# Design review of a minibinder against a spider RNase H domain

The site on this RNase H type-1 domain-containing protein from Araneus ventricosus posed a mixed chemical problem. Leucine, methionine and aromatic side chains lay among lysines, serines and histidines, so a binder had to cover nonpolar surface while accommodating groups that would otherwise be satisfied by water. All structures and binding outcomes here were computed, not measured.

Target sequence: MTSRLRKKLDSIQRLFLLYITGAYKTTPTAALQVVTGLQPLHLQIQQEVTYARVARARSSSKFFTVIFRPIDYGRKSSGIHIHPHNFLLHNQISFAENHRDSGTKAIYTDGSKTDEGNGSAYCALENYGIIASWQGKLDHNNSVFQAEILAIKMVIEAASSLYRPIKIWTDSLSSLMAILNPKSHHSMVREIQTLLLSHKHIHLRWLKAHVGYLGNECADQLAKEAITKGDTFFLPKPLSYLKSEFRSAALSIWQDN

Starting binder: DDEDEEMLEMFAEMLIDKKIAEGGSDPIELDEEQTAYLERFIKALEDGDDDEVIALFEELFSN

This is the structural model for those sequences.
């Protein structure tokens, strides 16, 4: 984990070189030549251009012998930013840790990924019992983040027709951080942001995982069961999977040469 | 895990987007302040320090 996170930071630094308009067109070659010790510079640039075409421009692109189609992958958009004065989700989202198992109505979401699959769920509890639930099954190539975001989206949609305050609890910091980011490039996150801004009665709350909260443990169990019992949902593969396929394609060519 | 990687990538992209919005025009590496900020975030993830993760995120969000 530690080594993976630091390698991810190095990858992010290389992406910064590509945020400049004209890194491919006008940037001095000295800055590009610092990018990596593991691949020739032109291959690194080709990978980033292919990534930008598929993830951002949503056009099919060929990298060596493999065609990458945008419909198969998630979107990374430079798209519309919500103006800061209109982004009021801090009124609906809180990290305050005051959750208690009280028997009052509350909603819990979770995503679970195991060797057996990827599942997404929410449940509503009242009087210490489940009064509503939902389970969705994802492809094993989808991420646990996608499972967690899907559960949040599904319950917000279900709660949108209600007219009383609704609290939705999640243990996913990554989901709440993404939803609070007005410049998020994740399409499902942006859908959630739009839904929340138009439904002020819906509130998201964070709770610490693995503390024994009844509703969170119920949602976790439902997400695990969803791997086999859930309704199938077809989501694009995560962008991290796209990057790993570029690396595999490049390595295969290097080994053959 | 995958969630830690996602949080780190998102946090780094927010730092980069903020730098670009402040008028960066040339290709640059992350500066010393941004690198130190990311190292604090990585340490908080490694330590399982959810409060520090939240604090660093809220610090960046409010700026």
């Amino acid at each position: 984990m530690t080594s993976r996170l630091r390698k991810k930071l190095d990858s992010i630094q290389r992406l910064f070189l590509l945020y400049i308009t004209g890194a491919y067109k006008t940037t001095p070659t000295a800055a590009l030549q610092v990018v990596t010790g593991l691949q020739p510079l032109h291959l690194q640039i080709q990978q980033e251009v292919t990534y930008a075409r598929v993830a951002r421009a949503r056009s099919s692109s060929k990298f060596f012998t493999v065609i990458f189609r945008p419909i198969d992958y998630g979107r990374k958009s430079s798209g519309i930013h919500i103006h800061p004065h209109n982004f009021l989700l801090h009124n609906q989202i809180s990290f305050a840790e005051n959750h208690r198992d009280s028997g009052t109505k509350a909603i819990y979401t979770d995503g679970s990924k195991t060797d057996e699959g990827n599942g997404s769920a929410y449940c509503a509890l009242e009087n210490y019992g489940i009064i509503a639930s939902w389970q969705g099954k994802l492809d094993h190539n989808n991420s646990v983040f996608q499972a967690e975001i899907l559960a949040i989206k599904m319950v917000i949609e279900a709660a949108s027709s209600l007219y009383r305050p609704i609290k939705i609890w999640t243990d996913s910091l990554s989901s709440l951080m993404a939803i609070l980011n007005p410049k998020s490039h994740h399409s499902m996150v942006r859908e959630i942001q739009t839904l929340l801004l138009s439904h002020k009665h819906i509130h998201l709350r964070w709770l610490k995982a693995h503390v024994g909260y009844l509703g969170n443990e119920c949602a976790d169990q439902l997400a695990k069961e969803a791997i086999t019992k859930g309704d199938t949902f077809f989501l694009p593969k995560p962008l991290s999977y796209l990057k790993s396929e570029f690396r595999s394609a490049a390595l295969s060519i290097w080994q053959d040469n | 895990d995958d969630e830690d990687e996602e949080m780190l990538e998102m946090f780094a992209e927010m730092l980069i987007d903020k730098k670009i919005a402040e008028g960066g025009s040339d290709p640059i590496e992350l500066d010393e302040e941004q690198t130190a900020y990311l190292e604090r975030f990585i340490k908080a993830l490694e330590d399982g320090d959810d409060d520090e993760v939240i604090a660093l995120f809220e610090e960046l969000f409010s700026n």

The binder had 63 residues in three helices. Its M7, M10, F41, V53, I54 and F57 rested on a nonpolar surface around target F95, L173 and M177, while several acidic residues paired with target lysines and arginines. Each trial applied changes chosen by a script to the running best, initially this starting design.

1. For L38F, E46A and D51A together, the predicted effect on binding was a decrease. In binder helix 2, L38 had packed against target L9, while E46 had touched target T2 and formed a salt bridge with R6. Binder D51, in helix 3, had no steady partner. The variant could not be placed reliably. Losing the salt bridge or enlarging the leucine might have been responsible, but neither was tested alone.

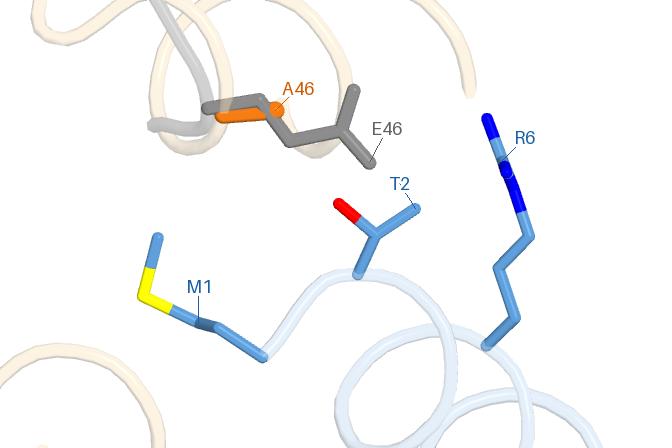
E46A near target M1, T2 and R6, overlaid on the earlier pose, with the old side chain gray, the new one orange and target residues blue. Only one of the repeated predictions is pictured each time, with dashes for its possible hydrogen bonds; the text counts only contacts that most of the models share.

2. Carrying E9D, the modelled complex appeared about as stable as the running best. In helix 1, the glutamate had packed against target K8 and I12 and paired with K8 and K76. The shorter aspartate kept only the K8 salt bridge, and binder M10 lost contact with target M177. The longer reach seemed dispensable in this pose, but the change was not kept.

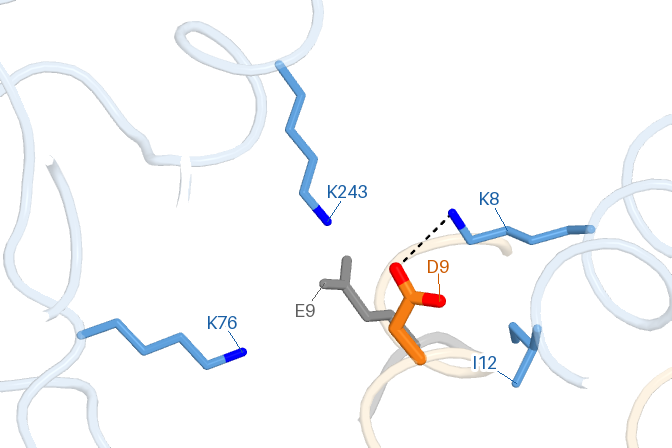
E9D with target K8, I12, K76 and K243.

3. Compared with the running best, the binder carrying E6D showed a loss of predicted affinity. This helix 1 glutamate had only grazed target F145, yet shortening it by one methylene left the binder without a dependable pose. So faint a contact did not explain the result.

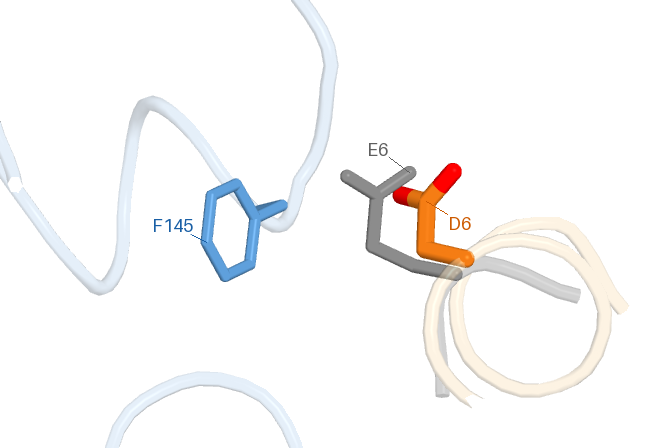
E6D with target F145.

4. With E13D installed, the design was predicted to be an inferior binder. Binder E13, in helix 1, had formed a salt bridge with target K76, and the variant's placement was uncertain. Since aspartate preserves the charge, the loss suggested that the length of glutamate mattered here.

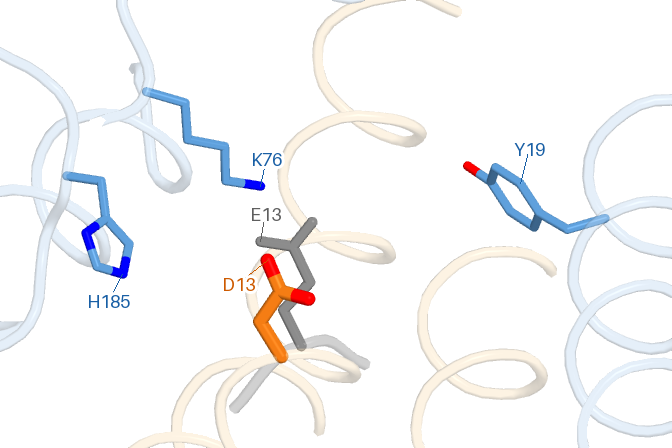
E13D with target Y19, K76 and H185.

5. The computed interface for I28V was likely on a par with that of the running best. This loop isoleucine had brushed target F16 and L17. The smaller valine made no steady contact, while binder F61 gained packing against target L180. The extra carbon apparently contributed little, and the starting design was retained.

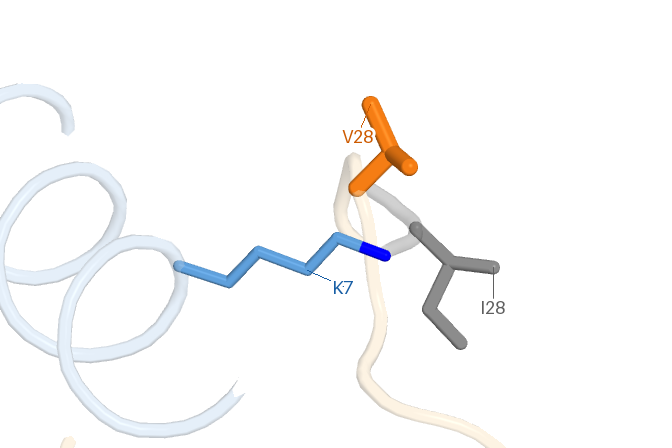
I28V near target K7, with the old binder overlaid on the new pose.

6. Binding was predicted to decrease with E3P, E5R and E29Q. In helix 1, binder E3 had hydrogen-bonded to target S172, despite lying near the like charge of E148. Binder E5 had paired with target R4 and packed against L5, while E29 in the binder's loop had no steady partner. No reliable pose emerged. Proline cannot supply that side-chain hydrogen bond, and arginine reverses a paired charge, so either could have hurt.

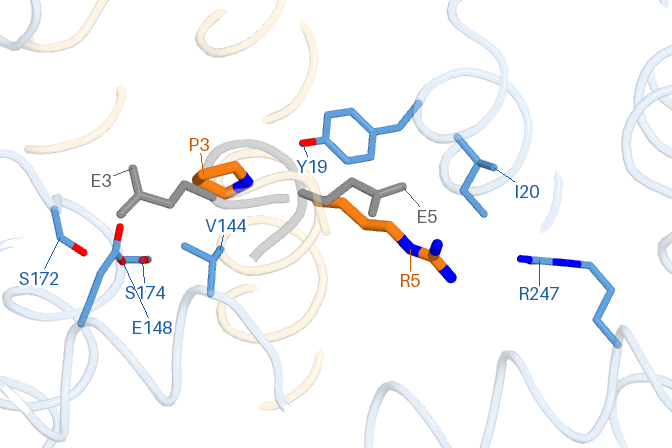
E5R and E3P with target Y19, I20, V144, E148, S172, S174 and R247.

7. With E29Q alone, the modelled complex seemed as stable as the running best. The neutral amide lightly touched target Q13, where the acid had made no lasting contact. Binder E3 gained a hydrogen bond to the backbone of target S174, and binder F61 settled against target L180. The change was not kept, but its tolerance pointed toward the helix 1 changes as the trouble in trial 6.

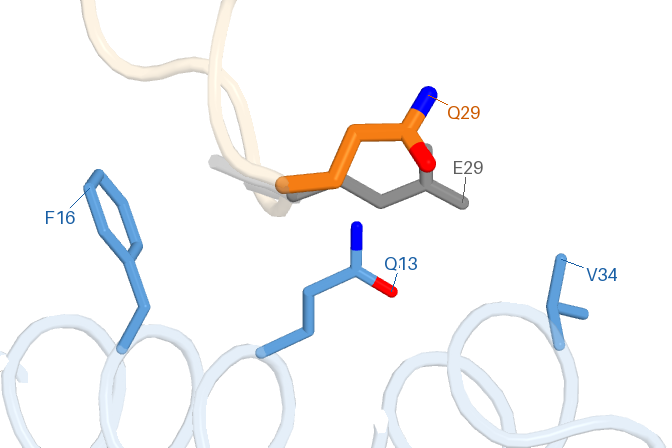
E29Q with target Q13, F16 and V34.

8. Relative to the running best, the binder carrying I20F, I28V and L38M lost predicted affinity. Binder I20, in helix 1, had no steady contact, I28 had skimmed target F16 and L17, and binder L38 had rested on target L9. The variant found no convincing placement. Because I28V alone was tolerated, suspicion fell on the other two changes or on the combination.

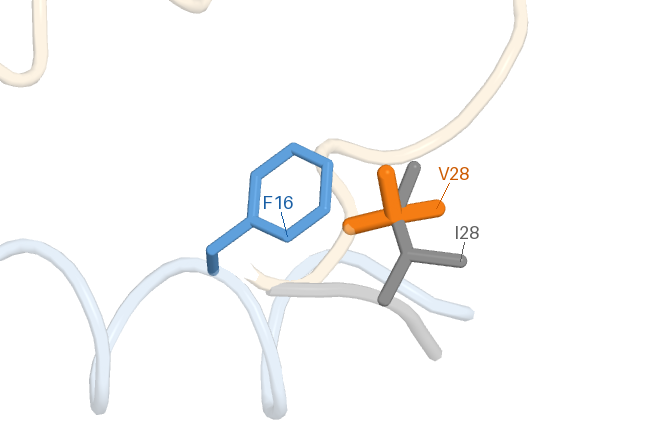
I28V near target F16, with the variant overlaid on the earlier pose.

9. With E5Q, E29N and E46M installed, the design was expected to bind less well. Binder E5 and E46 had formed salt bridges with target R4 and R6, respectively, whereas binder E29 had been unpaired. All three became neutral, and the pose became uncertain. Reduced attraction to the target's basic N-terminal stretch was a plausible cause, though no single change could be blamed.

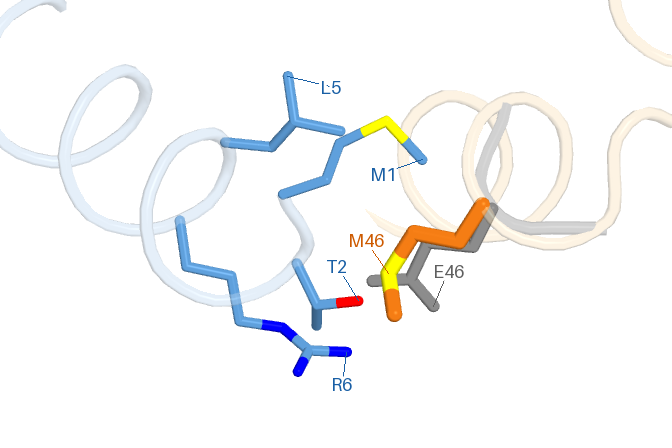
E46M near target M1, T2, L5 and R6, with the variant overlaid on the earlier pose.

10. The computed interface for E5Y, A12Y and D50L was likely worse than that of the running best. Binder D50, in helix 3, had packed against target L173 and W206 and paired with K208. Leucine could not keep that salt bridge, nor could tyrosine keep the one from binder E5 to target R4. The other tyrosine added bulk in helix 1, where alanine had just reached target I12. With no trustworthy pose, these possible costs could not be separated.

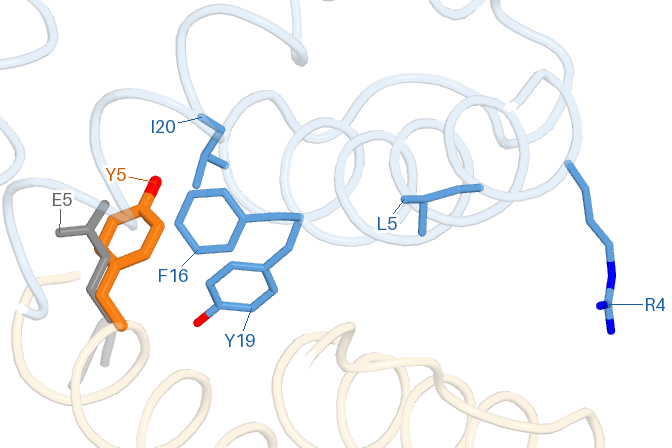
E5Y with target R4, L5, F16, Y19 and I20.

11. For L8I, E39Q and F61R, the predicted effect on binding was a large increase. In helix 3, binder F61 had only grazed target H90, L180 and P182, whereas arginine packed against L180, as its long aliphatic stem allows. In helix 1, isoleucine gave up the leucine's contact with target L5. Position 39 in helix 2 had no steady partner before or after. The pose shifted, and binder D2 now packed against target S143 and hydrogen-bonded to the backbone of V144 and F145. Binder E5 lost its salt bridge to target R4, and binder E9 and M14 lost packing against target I12 and N181, respectively. The new seating may have mattered more than any one side chain. All three changes were carried forward in the new running best.

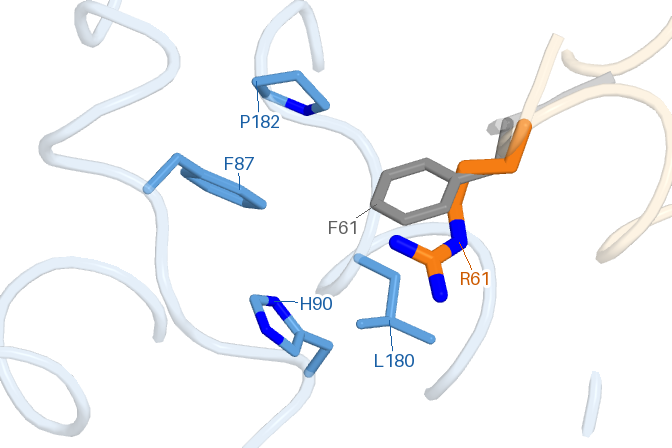
F61R with target F87, H90, L180 and P182.

12. Carrying D2E, the modelled complex appeared less stable than the new running best. At the start of helix 1, aspartate had hydrogen-bonded to target S143 and the backbone of V144 and F145. Glutamate still touched S143 and found a salt bridge with target K113, but those hydrogen bonds disappeared, along with the packing of binder E3 against target F145. The fit of the shorter acid seemed worth more than an added ion pair.

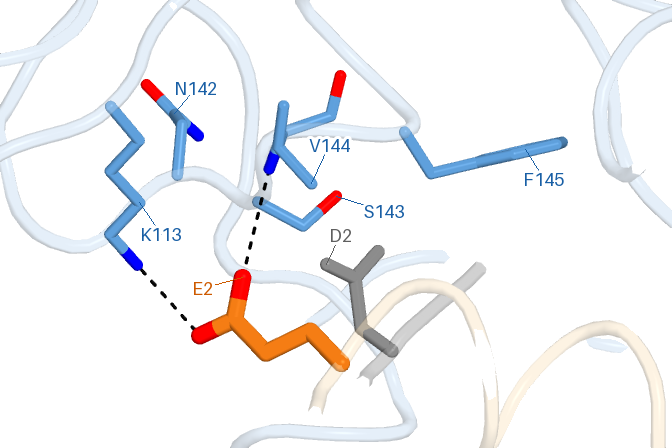
D2E with target K113, N142, S143, V144 and F145.

13. Against the running best, the binder carrying D2R showed a large loss of predicted affinity. Arginine gave up the aspartate's contacts with target S143, V144 and F145 and merely brushed S240. Binder E3 again came away from target F145. Backbone NH groups need an acceptor, which the arginine side chain cannot offer. Together with trial 12, this suggested that both length and charge mattered.

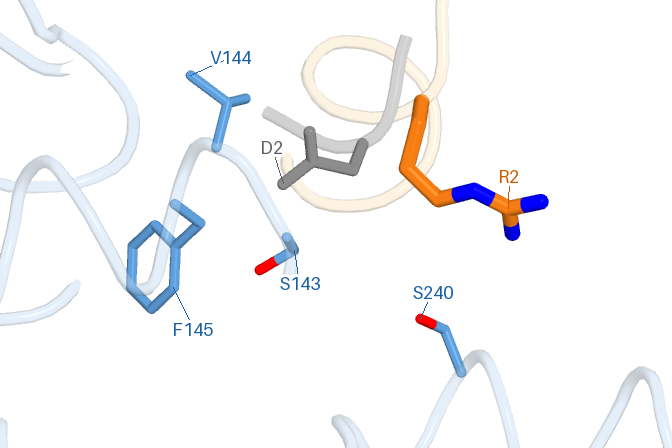
D2R with target S143, V144, F145 and S240.

14. With M10E installed, the design was predicted to be a far poorer binder. This helix 1 methionine had lain against target M177, A178 and N181. Glutamate kept contact with N181 and hydrogen-bonded to it, but left the two nonpolar residues. That bond probably could not repay the lost packing and the cost of drawing a charge out of water.

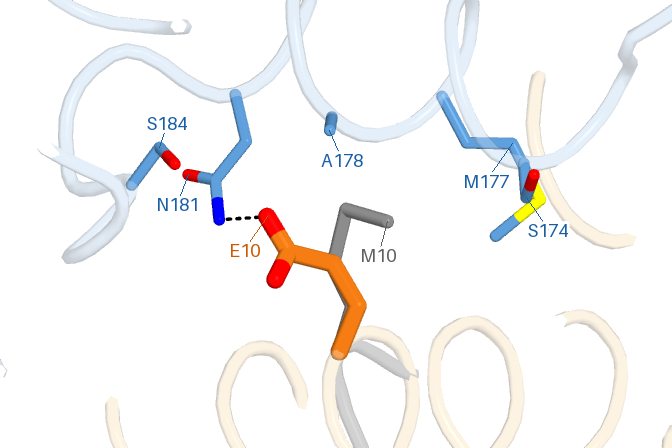
M10E with target S174, M177, A178, N181 and S184.

15. The computed interface for E9R, E29D and E58N was likely weaker than that of the running best. Binder E9 had by now been paired with target K76 and K243, and arginine held no steady contact. In helix 3, E58N reduced packing against target F95 to a light touch, while binder position 29 grazed target S11 either way. Binder D2 and E3 also lost part of their hold around target S143 and F145. Charge reversal beside two lysines was a likely contributor, although it was not isolated.

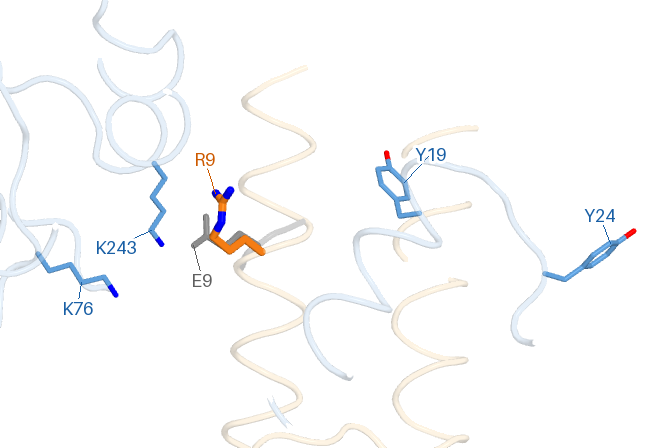
E9R with target Y19, Y24, K76 and K243.

16. Predicted binding fell sharply with F57K. From helix 3, the phenylalanine had packed against target F95, M177 and L180, and the lysine variant could not be positioned with confidence. A flexible, charged chain was presumably a poor substitute for a broad ring on this hydrophobic patch.

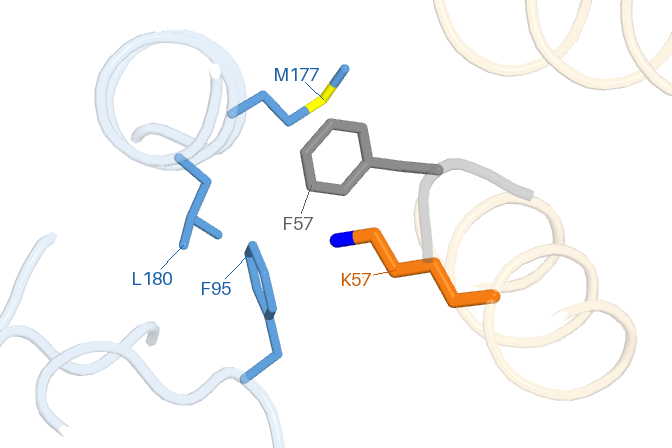
F57K near target F95, M177 and L180, with the variant overlaid on the earlier pose.

17. Carrying I20K, the modelled complex appeared more stable than the running best. Neither side chain at this helix 1 position made steady contact with the target, although the pose shifted. Direct contacts therefore did not explain the gain. Lysine may have suited a position open to water or influenced how the helices settled. The change was kept.

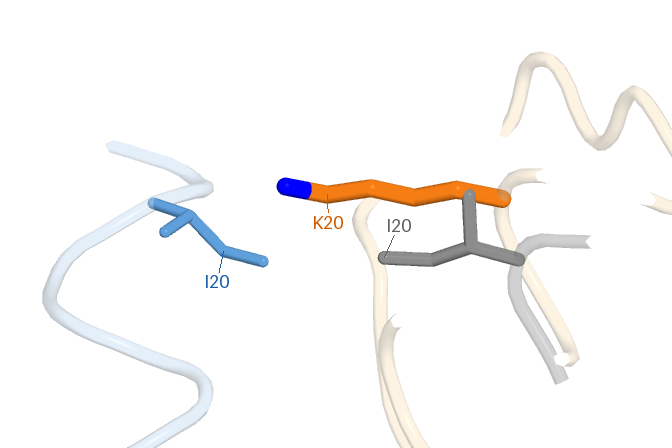
Binder I20K with the target's own I20.

The overall best design came from trial 17 and carried L8I, I20K, E39Q and F61R. It was predicted to bind far better than the start, and its interface was modelled with confidence.

Final binder: DDEDEEMIEMFAEMLIDKKKAEGGSDPIELDEEQTAYLQRFIKALEDGDDDEVIALFEELRSN

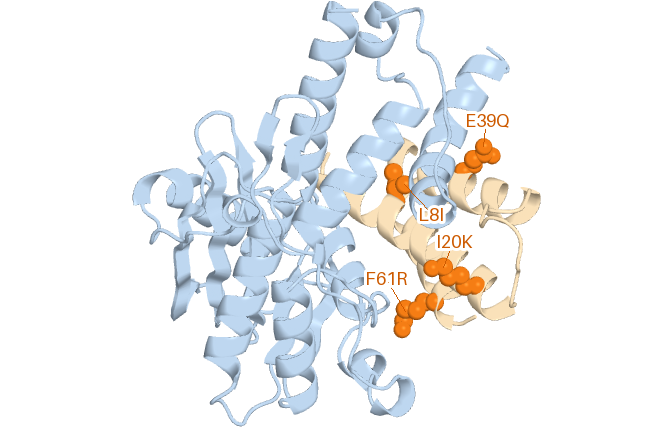
The final complex, with the target pale blue, the binder pale orange and side chains that differ from the start as orange spheres.

The predictions favored a hydrophobic center over target F95, L173, M177, A178, L180 and W206. The clearest evidence was for the binder's aromatic F57 and nonpolar M10, where charged replacements were very costly. Binder M7, F41, V53 and I54 completed this surface but were never varied, and R61 lay against target L180.

Around that center, the predictions favored acids of particular lengths: a short aspartate at binder position 2 for the backbone of target V144 and F145, and, in the starting pose, glutamates at positions 6 and 13. In the final model, binder E3 hydrogen-bonded to target S172 and S174, and binder E6 to target H186. Salt bridges joined binder E9 to target K76 and K243, binder D17 to target K183, and binder D50 to target K208.

The predictions argued against charging the hydrophobic center, making binder position 2 or probably position 9 basic, and treating aspartate and glutamate as interchangeable. They favored keeping L8I, E39Q and F61R as a set, since their separate effects were unknown, and lysine over isoleucine at binder position 20, even without a steady target contact.